Mutating a minibinder against a DUF447 family protein

A glutamate on an exposed loop, ringed by binder side chains in the starting model, is the most distinctive residue of this site on a DUF447 family protein from Halobacteriales. Every structure here is computed, and each change in binding reflects how a model judges the interface, with nothing measured.

Target, possibly one domain of the protein: MTGWPTDFDGIAETVTLSPDPDGRWNVAALGVHAGVPATARTWGETVTWRNFARSGRGVVTFPEDPVLFVEAALTERKADTPDIEGVAARVEVSVSERDRGTEGGTMWVDWSMDPGKATVVSRSIPVTNRGFNAVVEMAVAASRLGVPTYDDRTLRTRLAHFAGVVETCGGDREHRALDRLRQHVDW

Starting binder: MLTPEQAASLLRRLVNGFGSSPEAAAGEKAVRAAYRRHPEELDEEIAESEDLRRYLAFVLAKPD

Here is the predicted structure of the unmutated complex.
């Protein structure tokens, strides 16, 4: 199919692949803002920024496996092809710079995203699982540890709280994601 | 003040930009400060990653 395979509003937490110069693909979390066109912002001279600027393209995925999300958000990850596992869909996109600026000393770029070929891997009835959302909240808190403008005590309290939500409400995948988070950060 | 291990960990979280916001500059500044104190140790922590070395070079090039 061509175009976004699902309607979304607000910010979709995606795992987006971008081509490295060596032919591999960088795997990173990226917030995609709904709109016509959909957009994403890169903050700083990140791998995603460099790959978008050089190639003008990427592959947006909608993750189902929270372990994939944790790895993409908090670690360095590469793939040989954009056909990674643990996603509900993947969408080839063309990206182009819409705007840029500097805020707080950090360069940012807004990217317009034009969807092309989409592959739907699975469709499911939406079921609210607090465990998956708790993993996302934990990744956000973990990403901020050591940044002086954030209070580390507050971040660690949030990590502990959401770890409890995963323990109570999460399925097998969410529990594995919690284990992976514990390997990357202490709280 | 970040240890070399803490600075490398922060670089790994910054290089892909998840959770990034205007406060990413504060994180970069903390990494610069750690590098000034322990340059050889931080270089060693990230030696195997071309992405982290390149990103650190951008961070070090920025003024305080």
């Amino acid at each position: 199919m061509t175009g976004w395979p699902t309607d979304f509003d607000g910010i979709a937490e995606t795992v987006t692949l971008s081509p490295d110069p060596d032919g591999r693909w960088n795997v990173a979390a990226l917030g995609v803002h709904a709109g016509v066109p959909a957009t994403a912002r890169t903050w700083g001279e990140t791998v995603t920024w460099r790959n978008f600027a050089r190639s003008g393209r990427g592959v947006v995925t909608f993750p189902e496996d929270p372990v994939l999300f944790v790895e993409a958000a908090l670690t360095e990850r590469k793939a040989d092809t954009p056909d990674i596992e643990g996603v509900a869909a993947r969408v080839e996109v063309s990206v182009s710079e819409r705007d840029r600026g500097t805020e707080g000393g950090t360069m940012w770029v807004d990217w317009s995203m034009d969807p092309g070929k989409a592959t739907v891997v699975s469709r499911s009835i939406p079921v609210t699982n607090r465990g998956f959302n708790a993993v996302v909240e934990m990744a956000v808190a973990a990403s901020r540890l050591g940044v002086p403008t954030y209070d580390d005590r507050t971040l660690r309290t949030r990590l502990a709280h959401f770890a409890g939500v995963v323990e109570t409400c999460g399925g097998d995948r969410e529990h594995r994601a919690l284990d992976r988070l514990r390997q990357h950060v202490d709280w | 003040m970040l240890t070399p291990e803490q600075a490398a960990s922060l670089l790994r979280r910054l290089v892909n930009g998840f959770g990034s916001s205007p406060e990413a500059a504060a994180g970069e500044k903390a990494v610069r400060a750690a590098y000034r104190r322990h340059p050889e140790e931080l270089d060693e922590e990230i030696a195997e990653s071309e992405d982290l070395r390149r990103y650190l070079a951008f961070v070090l090039a920025k003024p305080d």

Each variant is built on and compared with the incumbent, the best design so far. Mutations are always in the binder, and they carry forward only if the variant becomes the incumbent.

Is binding up, down or flat after p.Pro22Asn and p.Ser49Glu?

Prediction: Sharply down. In the incumbent, Pro22 of helix 2 rests against target Glu103, and loop residue Ser49 hydrogen-bonds to target Glu76. The variant cannot be placed reliably, so its contacts are unknown. Losing a rigid proline or bringing two acids together could each be costly.

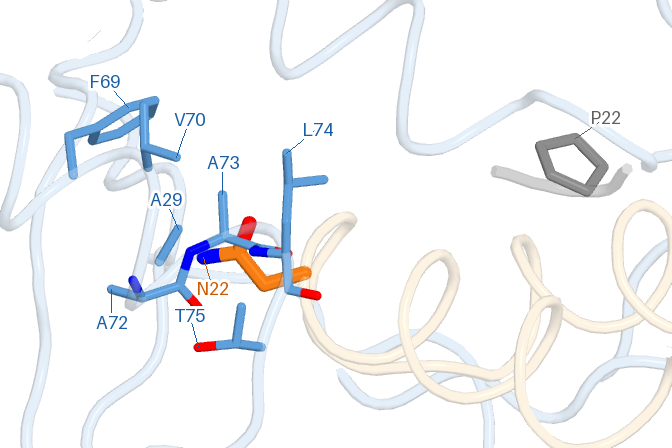
The p.Pro22Asn variant laid onto the earlier pose, with target Ala29, Phe69 and Ala72 to Thr75; old side chains are gray, new ones orange and target residues blue. Here and below, any dashes link polar atoms that lie close in one sampled model; some don't hold up in repeat predictions, and the text doesn't count them.

How do p.Leu2Gln and p.Glu28Lys alter the way the binder recognises the target?

Prediction: Recognition worsens greatly. Near the chain's start, Leu2 grazes target Gly146, while glutamine finds no lasting partner. In helix 2, Lys28 turns a like-charge encounter with target Glu45 into a salt bridge. That looks favourable, and although binder Arg13 leaves target Leu145, the contacts hardly explain so large a fall.

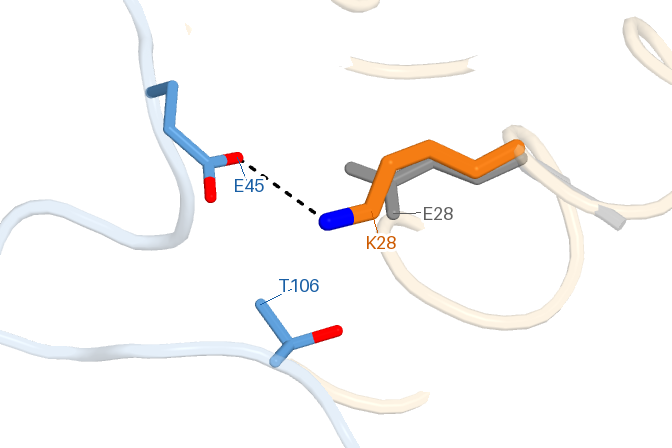
The p.Glu28Lys mutation with target Glu45 and Thr106.

Would you expect p.Leu10Met and p.Asp51Ser to destabilise the complex?

Prediction: Yes, it is likely destabilised. Met10 in helix 1 settles against target Gly146 and Val147, which leucine only brushes. In helix 4, Ser51 hydrogen-bonds to target Glu76 and Lys78, giving up aspartate's salt bridge to Lys78 and its contact with target Val47. The charge pair may be worth more than the neutral bonds.

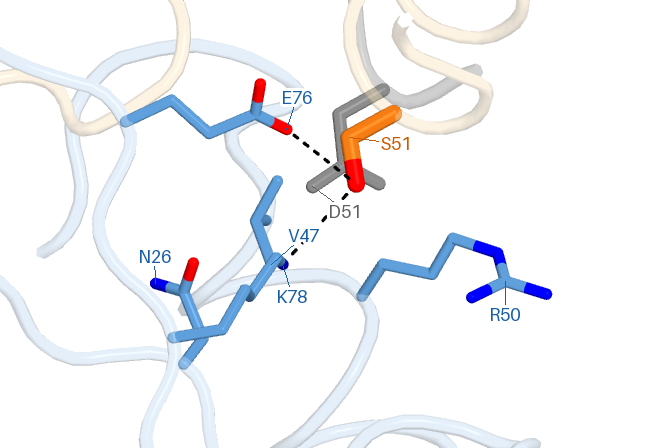
The p.Asp51Ser mutation with target Val47, Glu76 and Lys78.

For binding, is the variant with p.Leu52Ser and p.Lys62Tyr an upgrade or a downgrade?

Prediction: A downgrade. Leu52 in helix 4 lies against target Glu76, and serine substitutes a hydrogen bond. In the binder's tail, Tyr62 loses lysine's salt bridge to target Glu45 and gains nothing steady. Either the lost bulk or the lost charge could be responsible.

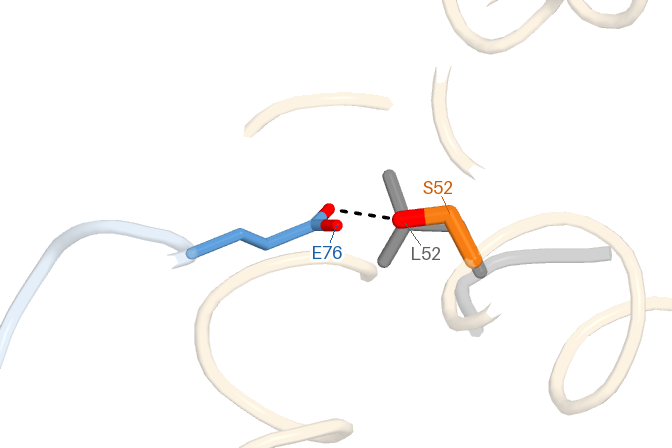
The p.Leu52Ser mutation with target Glu76.

What happens to binding with p.Leu10Tyr and p.Phe58Tyr?

Prediction: It likely goes down. Tyr10 leans on target Val147 more firmly than leucine does, and Tyr58 in helix 4 adds target Gly44 to phenylalanine's contact with Glu45. However, binder Lys62 loses its salt bridge to target Glu45, so the larger side chains may unsettle their neighbours.

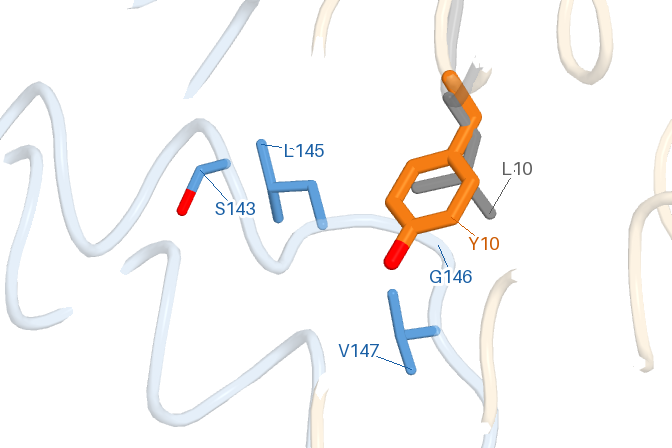
The p.Leu10Tyr mutation with target Ser143 and Leu145 to Val147.

After p.Gly19Leu and p.Tyr55Lys, is binding up, down or flat?

Prediction: Up, and this variant becomes the incumbent. Gly19, in the loop after helix 1, only skims target Ser143 and Arg144, whereas leucine has a side chain to lay against Arg144. In helix 4, Lys55 replaces tyrosine's simple contact with target Glu45 by a salt bridge. Binder Asn16 also trades target Asn26 and Ala28 for the backbone of Ala72. Added nonpolar surface and matched charge both plausibly help, but their shares cannot be separated.

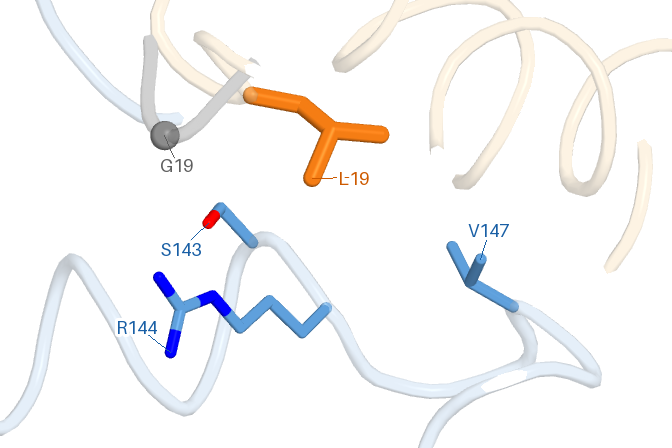
The p.Gly19Leu mutation with target Ser143, Arg144 and Val147.

How is recognition of the target affected by p.Gln6Glu and p.Glu23Asn?

Prediction: It becomes much worse. Gln6 in helix 1 has no stable target partner, while Glu23 in helix 2 lies against target Thr149 and Tyr150. No dependable arrangement emerges for the variant, leaving the cause open.

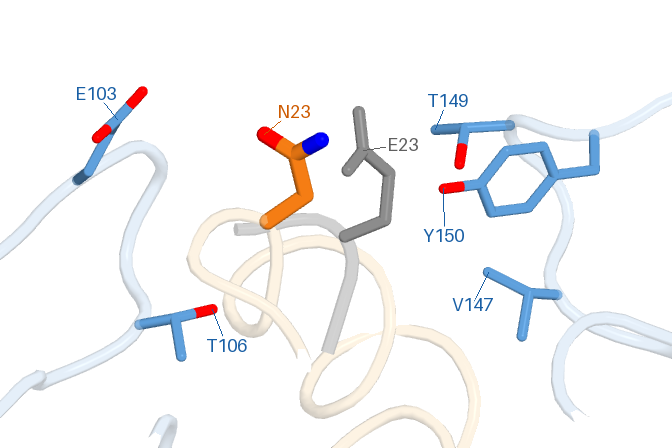
The p.Glu23Asn variant laid onto the earlier pose, with target Glu103, Thr149 and Tyr150.

Should p.Phe18Met and p.Glu23Ala destabilise the complex?

Prediction: No, it is likely stabilised, and this variant takes over as incumbent. Loop residue Phe18 occupies a hydrophobic patch formed by target Ala29, Phe69, Ala73, Ala139 and Val140. Methionine keeps Ala73 and Val140 and adds Ser143. Ala23 retains target Tyr150 but releases Thr149. Meanwhile, binder Val15, Leu19 and Ser20 gain contact with target Val47, Val147 and Trp43, respectively. A flexible methionine and a compact alanine may together let this stretch seat better.

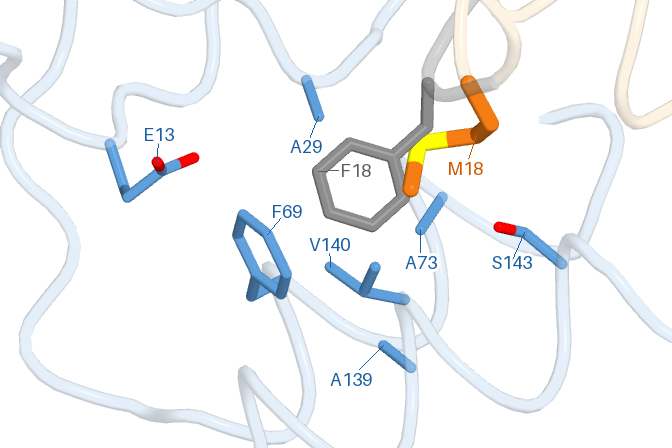
The p.Phe18Met mutation with target Ala29, Phe69, Ala73, Val140 and Ser143.

Do p.Ala24Leu and p.Lys55Ala upgrade or downgrade binding?

Prediction: They downgrade it. Leu24 in helix 2 adds target Trp43 to alanine's contact with Thr106, but binder Ala25 loses its backbone hydrogen bond to Thr106. Ala55 gives up both the contact and the salt bridge with target Glu45. The extra bulk apparently fails to repay these losses.

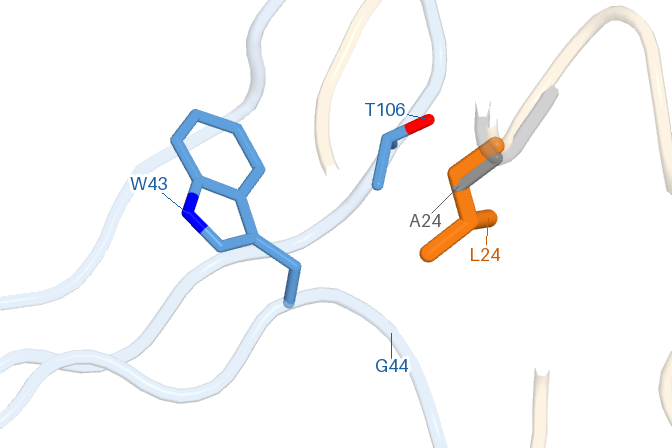
The p.Ala24Leu mutation with target Trp43, Gly44 and Thr106.

What becomes of binding with p.Leu19Ser and p.Lys62Tyr?

Prediction: It likely drops steeply. Ser19 loses leucine's hold on target Arg144 and Val147, and Tyr62 again forfeits the salt bridge to target Glu45. Neither finds a steady replacement, and binder Ser20 and Ser21 leave target Trp43. The earlier Tyr62 variant falls less far, hinting that Leu19 matters, though the backgrounds differ.

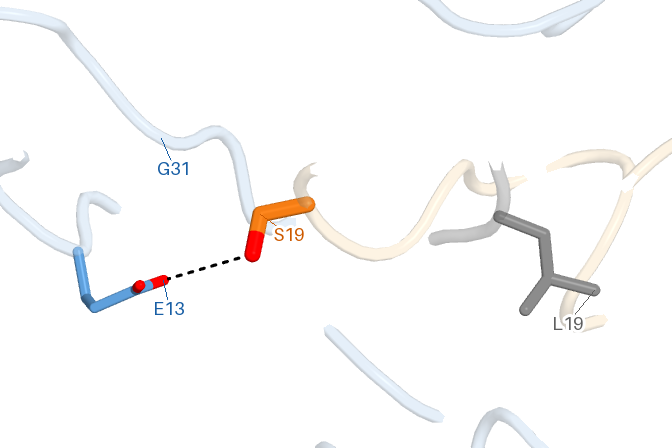
The p.Leu19Ser mutation, with the old binder laid onto the new pose, and target Glu13 and Gly31.

Up, down or flat: where does binding go after p.Asn16Leu and p.Arg54Leu?

Prediction: Far down. Asn16 in helix 1 hydrogen-bonds to the target backbone at Ala72, Ala73 and Thr75. Leucine lies against target Leu74 and Thr75, but its side chain cannot make those bonds. In helix 4, Leu54 removes a like-charge pairing with target Arg50 along with most of that contact. Unsatisfied backbone groups are a plausible cost.

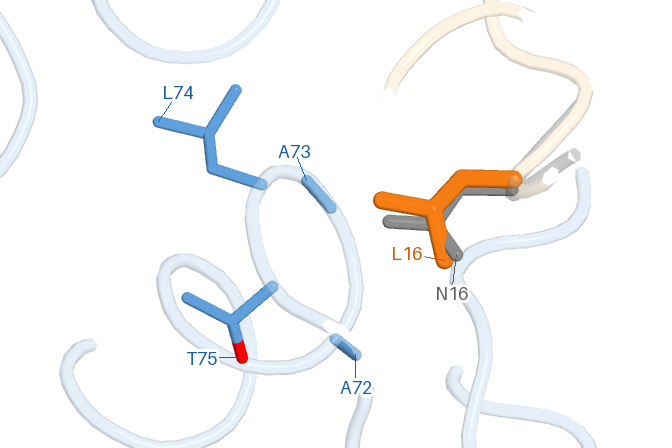
The p.Asn16Leu mutation with target Ala72 to Thr75.

How do p.Leu19Lys and p.Lys62Phe change recognition of the target?

Prediction: Recognition deteriorates badly. Lys19 leaves target Arg144 and Val147 for Val140 and a salt bridge with target Glu13. Phe62 loses the bridge to target Glu45 and has no regular partner. Binder Asn16 and Met18 both lose their links to target Ala73, suggesting that the new charge pair comes with a poorer fit nearby.

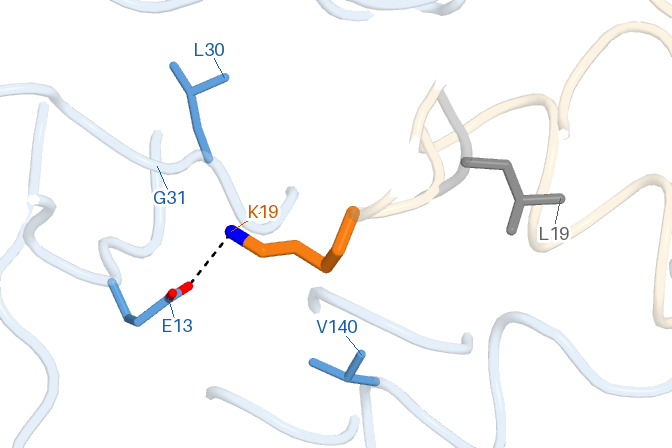
The p.Leu19Lys mutation, with the old binder laid onto the new pose, and target Glu13 and Val140.

Would p.Glu28Asp and p.Lys55Gln be expected to destabilise the complex?

Prediction: Yes, and severely. The shorter Asp28 withdraws from target Glu45, which should ease repulsion. Gln55 exchanges lysine's salt bridge for a hydrogen bond to that glutamate's backbone. The missing positive charge may contribute, but it does not account for the size of the fall.

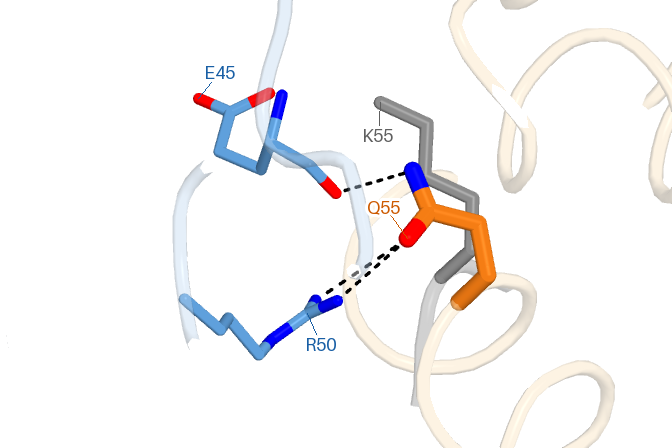
The p.Lys55Gln mutation with target Glu45 and Arg50.

Is the variant with p.Arg12Met and p.Lys55Glu an upgrade or a downgrade for binding?

Prediction: It is a downgrade. Arg12 in helix 1 lies along target Leu74 to Glu76 and forms a salt bridge with Glu76. Methionine keeps only the contacts with Thr75 and Glu76. Glu55 puts a negative charge beside target Glu45, so both mutations probably suit this acidic surface less well.

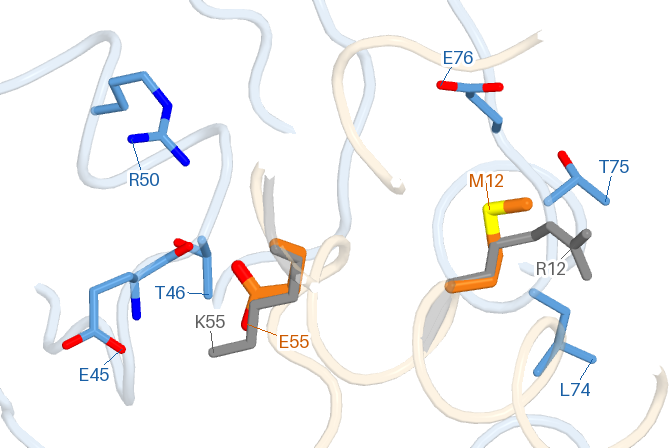
The p.Arg12Met and p.Lys55Glu mutations with target Glu45 and Leu74 to Glu76.

What happens to binding when p.Arg12Asn accompanies p.Lys55Arg?

Prediction: It likely falls a long way. Asn12 touches target Thr75 and hydrogen-bonds to the backbone of Leu74, but loses Glu76. Arg55 preserves the salt bridge to target Glu45 and adds a backbone hydrogen bond. Suspicion therefore falls on position 12, although arginine at 55 is never tried alone.

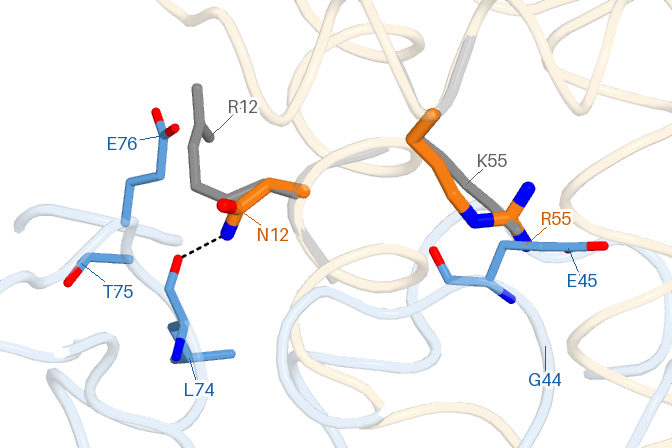
The p.Arg12Asn and p.Lys55Arg mutations with target Glu45 and Leu74 to Glu76.

Is binding up, down or flat with p.Asp51Val and p.Lys55Ser?

Prediction: Steeply down. Val51 rests against target Glu76 but gives up Val47 and the salt bridge to Lys78. Ser55 no longer engages target Glu45. Helix 4 thus loses charge pairs to both target residues, Lys78 and Glu45, which probably loosens it.

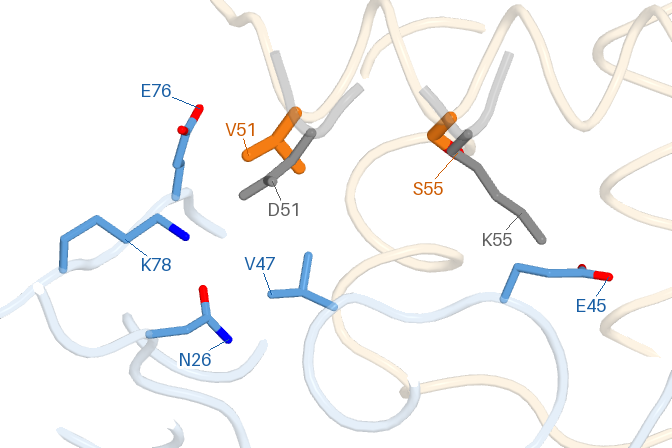
The p.Asp51Val and p.Lys55Ser mutations with target Glu45, Val47, Glu76 and Lys78.

The best design overall carries p.Phe18Met, p.Gly19Leu, p.Glu23Ala and p.Tyr55Lys. Its interface is modelled with confidence, and its predicted binding is far better than that of the starting binder.

Final binder: MLTPEQAASLLRRLVNGMLSSPAAAAGEKAVRAAYRRHPEELDEEIAESEDLRRKLAFVLAKPD

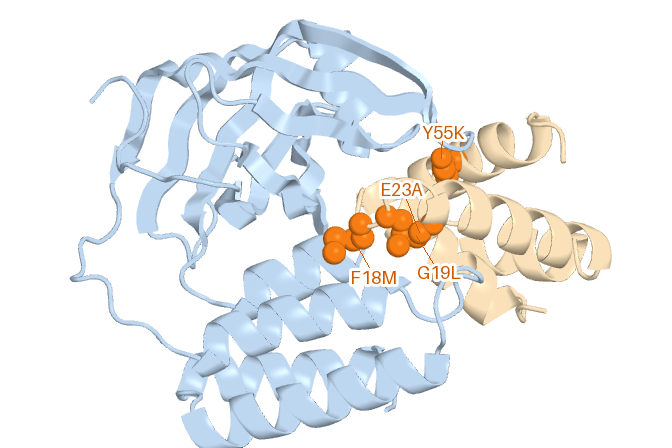
The whole final complex, with the target pale blue, the binder pale orange and side chains that differ from the start as orange spheres.

Because every variant carries paired mutations, what this target wants is inferred position by position. The predictions favour nonpolar loop residues: methionine at binder position 18 against target Ala73 and Val140, and leucine at 19 against target Arg144 and Val147. They favour small alanines at 23 and 24, beside target Tyr150 and Thr106. Binder Asn16 supplies hydrogen bonds to the target backbone, and binder Val15 pairs backbone to backbone with target Val47.

Around these, the predictions favour matched charges: binder Arg12 for target Glu76, binder Asp51 for target Lys78, and binder Lys55 and Lys62 for target Glu45. They argue against removing those charges, or placing serine or lysine at 19, leucine at 16 or an aromatic ring at 62. An extra contact is not enough in itself, since variants that gain a salt bridge at 28 or 19 are still predicted to bind far worse.